Scientist: A tryptophan in a helix stands out at this site on the HD domain-containing protein from Actinomycetes. Our binder is a nanobody, numbered sequentially along its chain.

The target is: MGELVVWAREAAEQMLADALPVRWRHVQAVAEKAGTVAGLVPDGDAELLIAAAWLHDIGYAADLAVTGLHALDGGRWLRDVGQSMRLASLVAHHSCATFEAAERGLAEVLNSEFEQEESITADALWYSDMTTGPDGRSMDVQARLAEVDQRYGPDHLVTRFWVRARPTLFAAIARVEAVRQPM

The starting nanobody is: QVQLVESGGGLVQAGGSLRLSCAASGRTYGISLMGWFRQAPGKEREFVAAIDLIRGYTYYADSVKGRFTISRDNAKNTVYLQMNSLKPEDTAVYYCAADLSSFGFILDPGGVDYWGQGTQVTVSS

The two are predicted to dock like this:
């Protein structure tokens, strides 16, 4: 286990394990799944992917929360403690953070401070997060959204958000799935 | 650290009303979603109602739609559940729930970040 991954795991444990045990369980499972897909990313990115998975929710920690948008708060903290801008940017833009930022009026701030990379490495991070439920079990995102639509109706805020975000999220998941299971 | 304290439970006749309150205290910055679950004896905890604190949208289980209303007082970090036309089937311990994510327990009920200790509601026939 590389030095960056050890540091990331220890930082995530310190910030999340006691105060937010549900988040800590989720982060551990996301990091484990990132490990299972690390072979899909370029040489040299595997450690970065796994570290980003450990750190992706660190902005939920109360001591790190400044804006209330955890992706931005986590990215800012990583930058401020001297981690690479690429690691900070992967965390700041994980799993459609731009769309959540728009709901909070923070999209311009997020995009001005952190570049969103288009890469299999970012796709693998989003895949690992979005296919892992809060209890750490694998999750079928399309089935979950169908349940939400049935429960709350098609005109709800949740539906409006997912109309905007769904193509981006599912394209990233599909790119990872296509590479994992070559024909 | 967030503490959620429920109040307003009690004994009420069928057809009556109760108003539950949930006050959030501690490090409440970043809470995006608050709501209510309930648990009857021998049953699993079930979703009742939620309010999105960012945009103000509300969510209701079908069994309470039209009878229960969730609302908030942002100045007091408090959400309320007005329960009207109560039925014996509404008898349960009612738990306040809070989530740091806007999609939190709306997307996945297993993902509640903070629970209250619960308040008993008993509806007699």
């Amino acid at each position: 286990m590389g030095e960056l991954v050890v540091w990331a795991r220890e930082a995530a444990e310190q910030m999340l394990a006691d105060a937010l045990p549900v988040r800590w369980r989720h982060v551990q499972a996301v990091a484990e799944k990132a490990g299972t897909v690390a072979g899909l990313v370029p040489d040299g990115d595997a450690e970065l992917l796994i570290a980003a998975a450990w750190l992706h929710d660190i902005g939920y920690a109360a001591d790190l929360a400044v804006t209330g948008l955890h992706a931005l708060d986590g990215g800012r903290w990583l930058r401020d403690v001297g981690q690479s801008m690429r690691l900070a940017s992967l965390v700041a833009h994980h799993s459609c953070a731009t769309f959540e930022a728009a709901e909070r009026g923070l999209a311009e701030v997020l995009n001005s401070e952190f570049e969103q990379e288009e890469s299999i490495t970012a796709d693998a991070l989003w895949y690992s997060d979005m296919t892992t439920g809060p209890d750490g079990r694998s999750m079928d995102v399309q089935a979950r959204l169908a349940e939400v639509d049935q429960r709350y109706g098609p005109d709800h805020l949740v539906t409006r958000f997912w109309v905007r975000a769904r193509p981006t999220l599912f394209a990233a998941i599909a790119r990872v799935e296509a590479v994992r299971q070559p024909m | 650290q967030v503490q959620l304290v429920e109040s307003g439970g009690g004994l009420v006749q069928a057809g009556g009303s109760l108003r539950l309150s949930c006050a959030a205290s501690g490090r409440t910055y970043g809470i995006s979603l608050m709501g209510w679950f309930r648990q009857a004896p021998g049953k699993e905890r079930e979703f009742v109602a939620a309010i999105d604190l960012i945009r103000g949208y509300t969510y209701y289980a079908d069994s309470v739609k039209g009878r229960f209303t969730i609302s908030r007082d942002n100045a007091k970090n408090t959400v309320y559940l007005q329960m009207n036309s109560l039925k014996p089937e509404d008898t349960a311990v009612y738990y306040c729930a809070a989530d740091l994510s806007s999609f939190g327990f709306i997307l996945d009920p297993g993902g509640v970040d903070y629970w209250g200790q619960g308040t008993q509601v008993t509806v007699s026939s």

Colleague: That tryptophan is target W162. All structures and outcomes here are computed, with effects drawn from a predicted interface score that no experiment has confirmed.

Scientist: I'll name binder residues first and their target partners second. Take Y57->P + S101->N + I106->G + L107->I. Y57 hydrogen-bonds to R160, S101 grazes R23, I106 rests on Y152, and L107 contacts R144 and W162.

Colleague: The predicted effect is strongly negative. No reliable pose emerges, so contacts cannot explain it, though proline and glycine may disturb the loops.

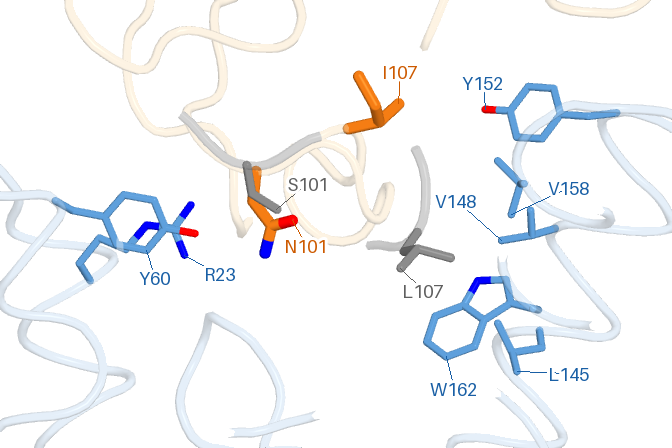
L107->I and S101->N overlaid on the earlier pose near target R23 and W162, with old side chains gray, new ones orange and target residues blue. The close-ups each come from a single predicted structure, whose polar contacts are dashed; the discussion ignores those that don't recur across predictions.

Scientist: And Y59->M + S102->R + F105->Y? Y59 lies against H156 and V158, S102 brushes E100, and F105 has no stable partner.

Colleague: It is inferior by the score. R102 pairs with target E100 and Y105 reaches P134, but the pose moves and binder S32 loses its hydrogen bond to R104, which may offset the gains.

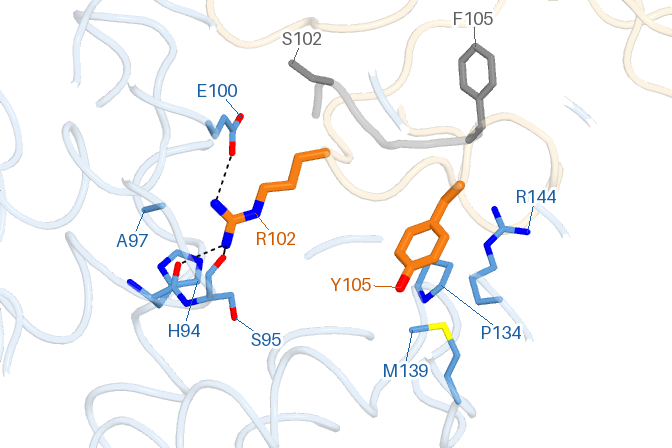
S102->R and F105->Y near target H94, E100 and P134.

Scientist: What about Y29->G + Y59->T + L100->E + S101->K? Y29 covers the A65–G68 loop, Y59 meets H156, L100 contacts L20 and Y60, and S101 skims R23.

Colleague: Far inferior by the score, with no trustworthy pose. Stripping several hydrophobic contacts at once is a plausible cause.

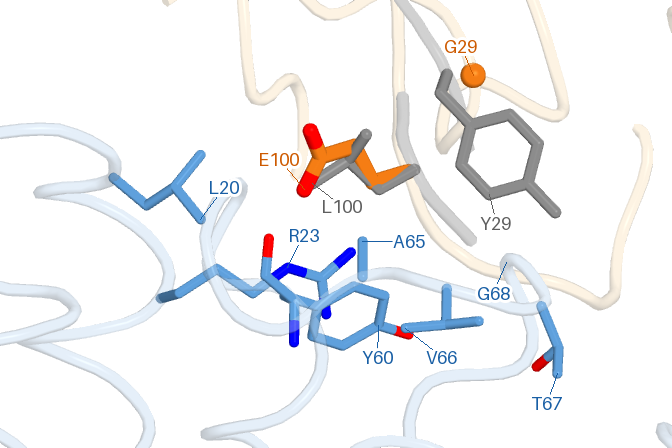
Y29->G and L100->E overlaid on the earlier pose near target L20, Y60 and V66.

Scientist: Consider Y29->D + D52->E + Y59->Q + L107->W. D52 has no steady partner, while the others touch that loop, H156 and W162, respectively.

Colleague: The predicted effect is negative. Q59 hydrogen-bonds to target Y152, but D29 hardly reaches the loop and W107 finds no lasting contact, probably costing packing.

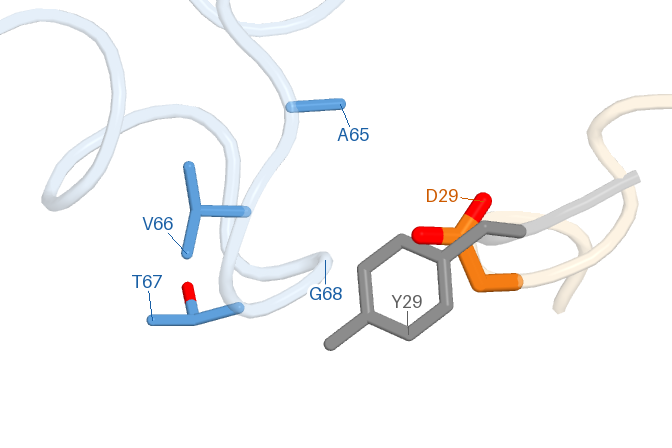
Y29->D beside target A65–G68.

Scientist: How does T28->I + Y29->L + Y57->S + L107->D fare? T28 is free, Y29 covers the loop, Y57 bonds to R160, and L107 contacts R144 and W162.

Colleague: The predicted effect is positive, making it the current lead. In a shifted pose, L29 still covers the loop and D107 forms salt bridges with target R144 and R151. An acid likely suits that basic patch, though no substitution is isolated.

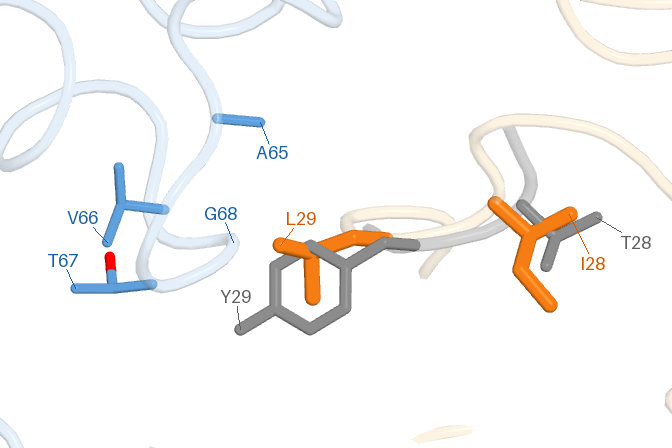
Y29->L and T28->I near target A65–G68.

Scientist: On that lead, S32->F + F103->L + F105->L + Y114->E? S32 grazes R104, F103 sits on F161, F105 on M139, R144 and L145, and Y114 on L20.

Colleague: By the score it is inferior. L103 trades target F161 for M130, while L105 and E114 scarcely touch anything. The lost rings probably matter.

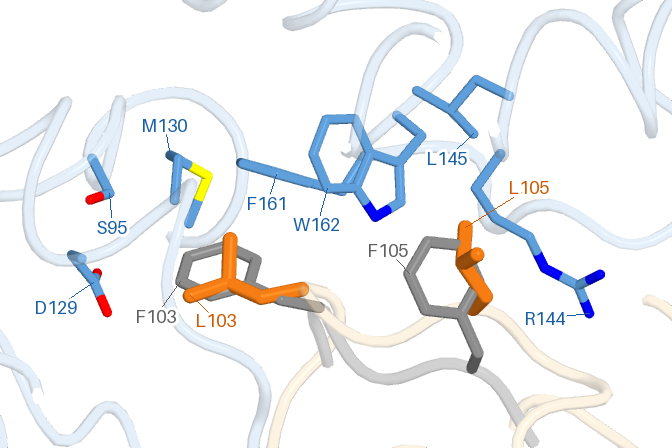
F103->L and F105->L near target M130, R144 and F161.

Scientist: Take R55->G + S102->R + F105->Y. R55 pairs with E103, S102 bonds to E100 and T159, and F105 packs against M139.

Colleague: The predicted effect is strongly negative. R102 pairs with target E100, but G55 touches nothing, and binder F103 leaves F161 as the pose moves. Those losses may dominate.

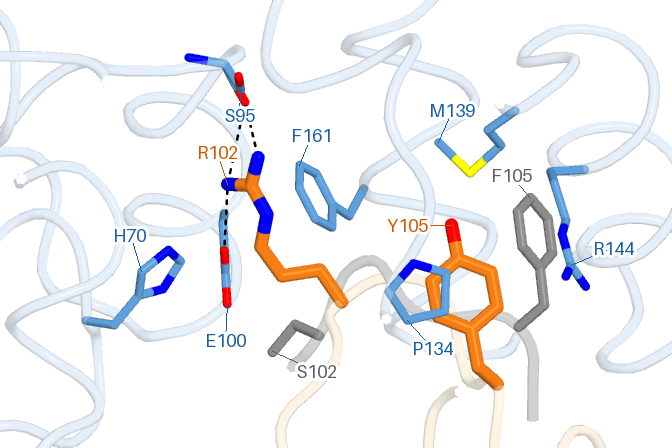
S102->R and F105->Y near target E100, P134 and R144.

Scientist: And R27->F + F103->N + F105->R? R27 pairs with D63, F103 rests on F161, and F105 on M139 and R144.

Colleague: It is far inferior by the score. The salt bridge and both rings' packing disappear, and R105 lands beside target R151, where repulsion is likely.

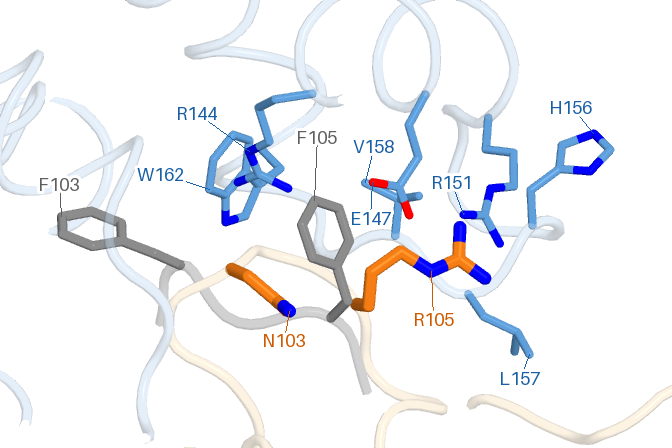
F103->N and F105->R near target R144 and R151, with the old binder overlaid on the new pose.

Scientist: What of F103->W + F105->D + D107->G? Both phenylalanines pack as before, and D107 bridges R144 and R151.

Colleague: The predicted effect is negative. W103 reaches more target residues and D105 pairs with R144, but that apparently cannot replace F105's packing and D107's salt bridges.

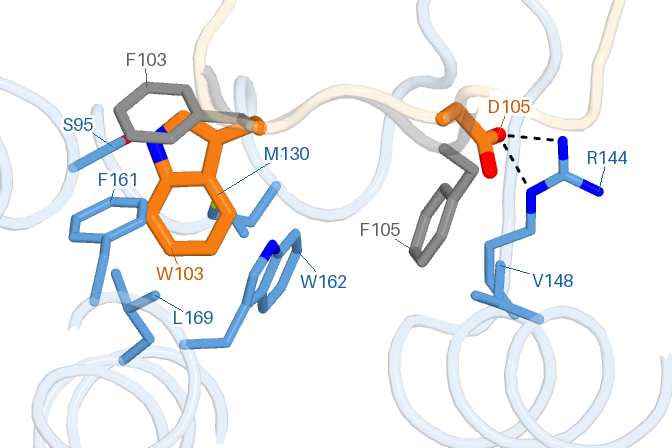
F103->W and F105->D near target R144, W162 and L169.

Scientist: Consider S32->Q + Y59->W + F103->W + F105->E. The old residues touch R104 lightly, H156, F161 and M139, respectively.

Colleague: Far inferior by the score. E105 pairs with target R144 but gives up M139 and L145. Since D107 stays, crowded acids might contribute.

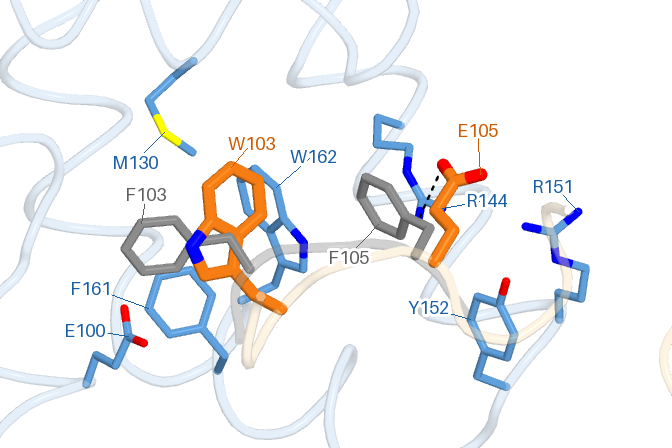
F103->W and F105->E near target M130, R144 and W162.

Scientist: How about G30->H + Y59->M + S102->R + F105->Y? G30 brushes G68, Y59 contacts H156 and L157, S102 bonds to E100, and F105 sits on M139.

Colleague: It is superior by the score and becomes the current lead. The pose shifts, with H30 meeting target A62, M59 spanning Y152 and H156–V158, R102 pairing with E100, and Y105 covering P134, M139 and R144. The latter three lost together on the starting design, so H30 or the changed background probably matters.

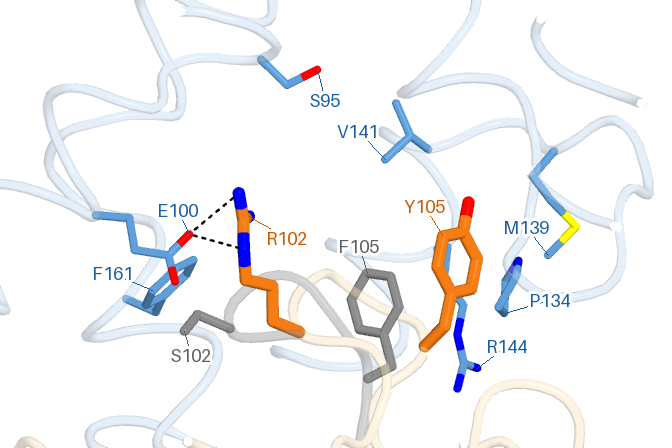
S102->R and F105->Y near target E100, P134 and M139.

Scientist: From there, R27->G + R55->G + T58->S + G111->R? The arginines pair with D63 and E103, T58 bonds to L157's backbone, and G111 skims P134.

Colleague: The predicted effect is negative. R111 gains packing against target P134, likely too little to repay the lost salt bridges and backbone bond.

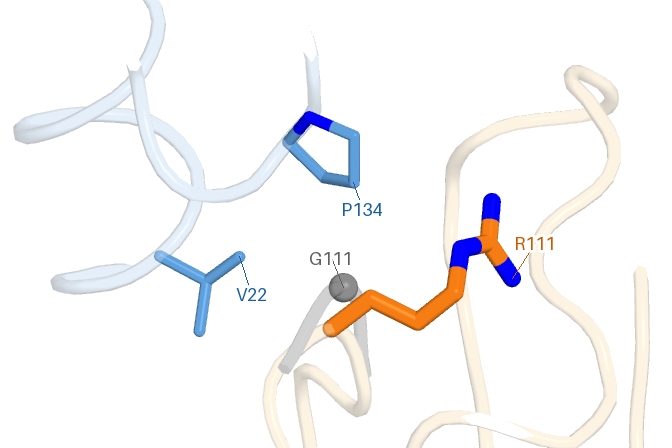
G111->R beside target V22 and P134.

Scientist: And D52->G + Y105->L + D107->G + D108->Y? D52 grazes L157, Y105 covers P134 and M139, D107 holds R144 and Y152, and D108 brushes P134.

Colleague: The predicted effect is strongly negative, and no dependable pose results. Removing both the ring and the acid beside target R144 may be why.

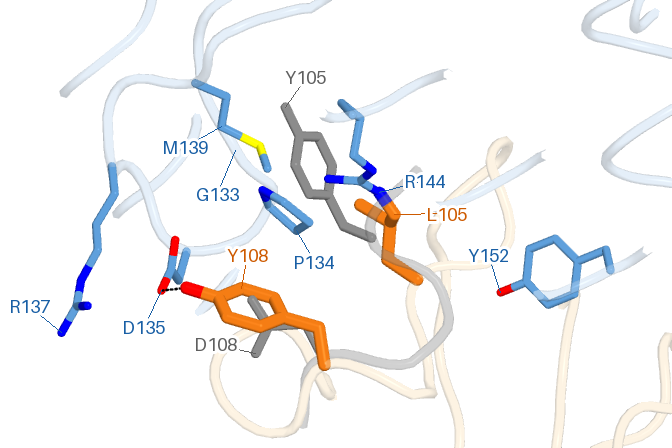
Y105->L and D108->Y near target P134, M139 and R144.

Scientist: Take H30->I + T58->N + F103->V. H30 touches A62, T58 bonds to L157, and F103 nestles against M130, F161 and W162.

Colleague: Inferior by the score. I30 and N58 make only glancing contact, and V103 loses target M130 and F161, perhaps being too short.

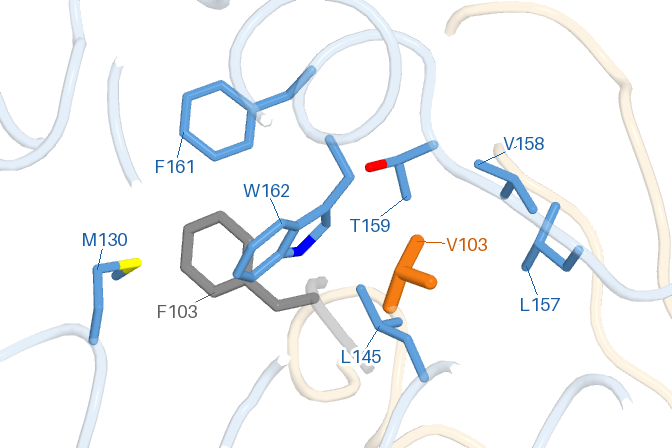
F103->V near target M130, F161 and W162.

Scientist: What about R55->Q + S101->Y + G110->I? R55 pairs with E103, S101 contacts P134, and G110 skims D135.

Colleague: The predicted effect is positive, so this is the current lead. Q55 hydrogen-bonds to target E103's backbone, Y101 rests on P134, and I110 on D135. Added packing may help, as may removing a positive charge near target R160.

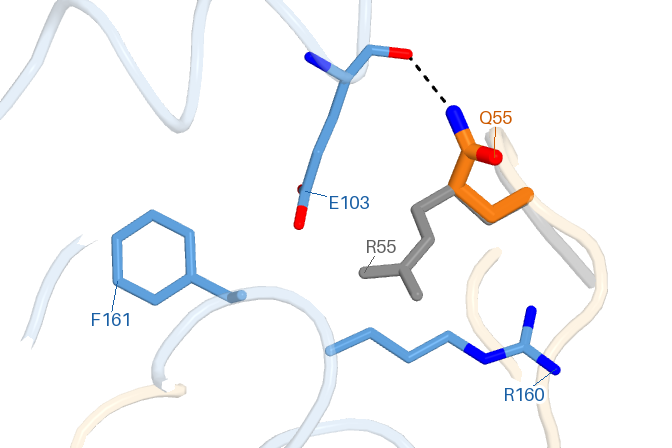
R55->Q near target E103 and R160.

Scientist: On that, H30->M + A50->V + G104->I + D113->Y? H30 and A50 hardly touch the target, G104's backbone bonds to R144, and D113 pairs with R23.

Colleague: It is far inferior by the score. M30 and I104 add packing, but the backbone bond and salt bridge vanish. Those polar links may count for more than bulk.

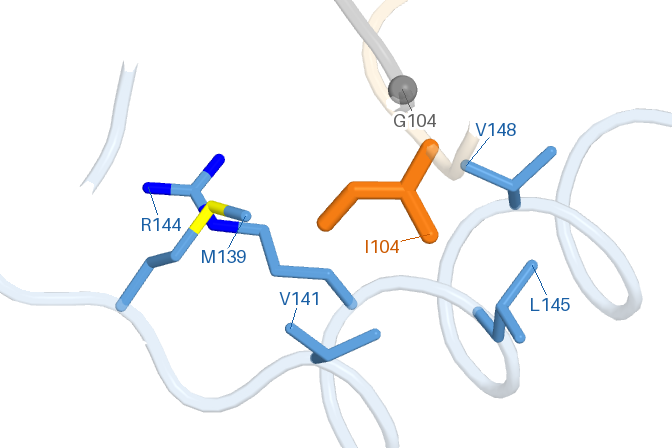
G104->I near target M139, R144 and L145.

Scientist: Consider Q55->R + F103->L + I110->D. Q55 bonds to E103, F103 contacts M130, F161 and W162, and I110 touches D135.

Colleague: The predicted effect is negative. R55 sits near target R160 and D110 near D135, both probably repulsive, while L103 loses F161.

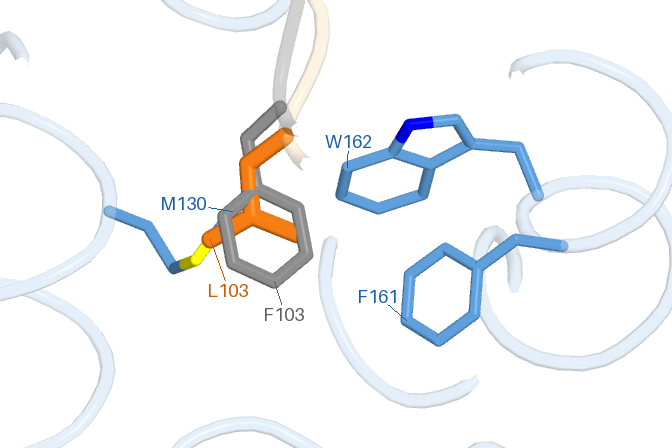
F103->L beside target M130, F161 and W162.

Scientist: And M59->Y + Y101->S + G111->A? M59 spans Y152, H156 and L157, Y101 rests on P134, and G111 brushes it.

Colleague: Far inferior by the score. The pose moves, Y59 keeps only target Y152, and S101 leaves P134. Flexible methionine may fit this pose better.

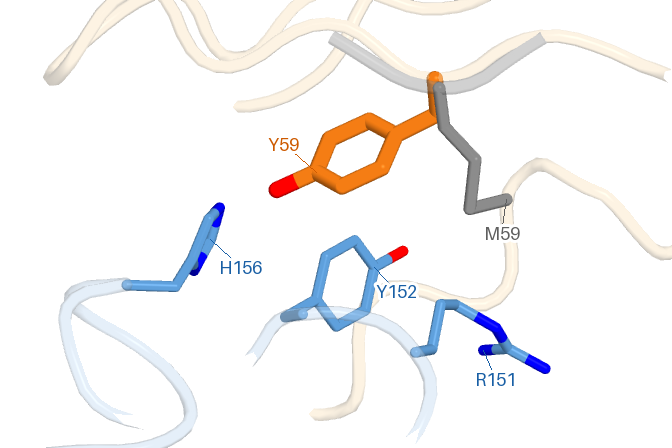
M59->Y near target Y152 and H156, with the old binder overlaid on the new pose.

Scientist: Which design is best overall?

Colleague: The current lead, far superior to the start by the score, with a confidently predicted interface. It carries T28->I + Y29->L + G30->H + R55->Q + Y57->S + Y59->M + S101->Y + S102->R + F105->Y + L107->D + G110->I.

Its sequence is: QVQLVESGGGLVQAGGSLRLSCAASGRILHISLMGWFRQAPGKEREFVAAIDLIQGSTMYADSVKGRFTISRDNAKNTVYLQMNSLKPEDTAVYYCAADLYRFGYIDDPIGVDYWGQGTQVTVSS

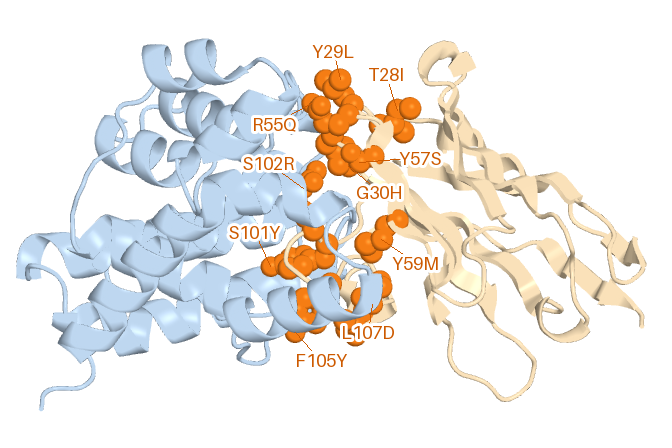
The final complex, with the target pale blue, the binder pale orange and substituted side chains as orange spheres.

Scientist: So what does this target want?

Colleague: Substitutions came in groups, so individual preferences are inferred. The predictions favor a CDR3 with phenylalanine at 103 against target M130, F161 and W162, glycine at 104, an aromatic at 105 over M139, and aspartate at 107 facing R144 and R151. Binder Y101 and I110 add packing at target P134 and D135.

Around that core, they favor binder L29 on the V66–T67 loop, M59 against Y152, H156 and L157, and neutral Q55 beside E103. Salt bridges run from binder R27 to D63, R102 to E103, and D99 and D113 to R23. They disfavor shrinking or enlarging binder 103, charging 105, placing like charges near target R151, R160 or D135, and trading polar anchors for bulk.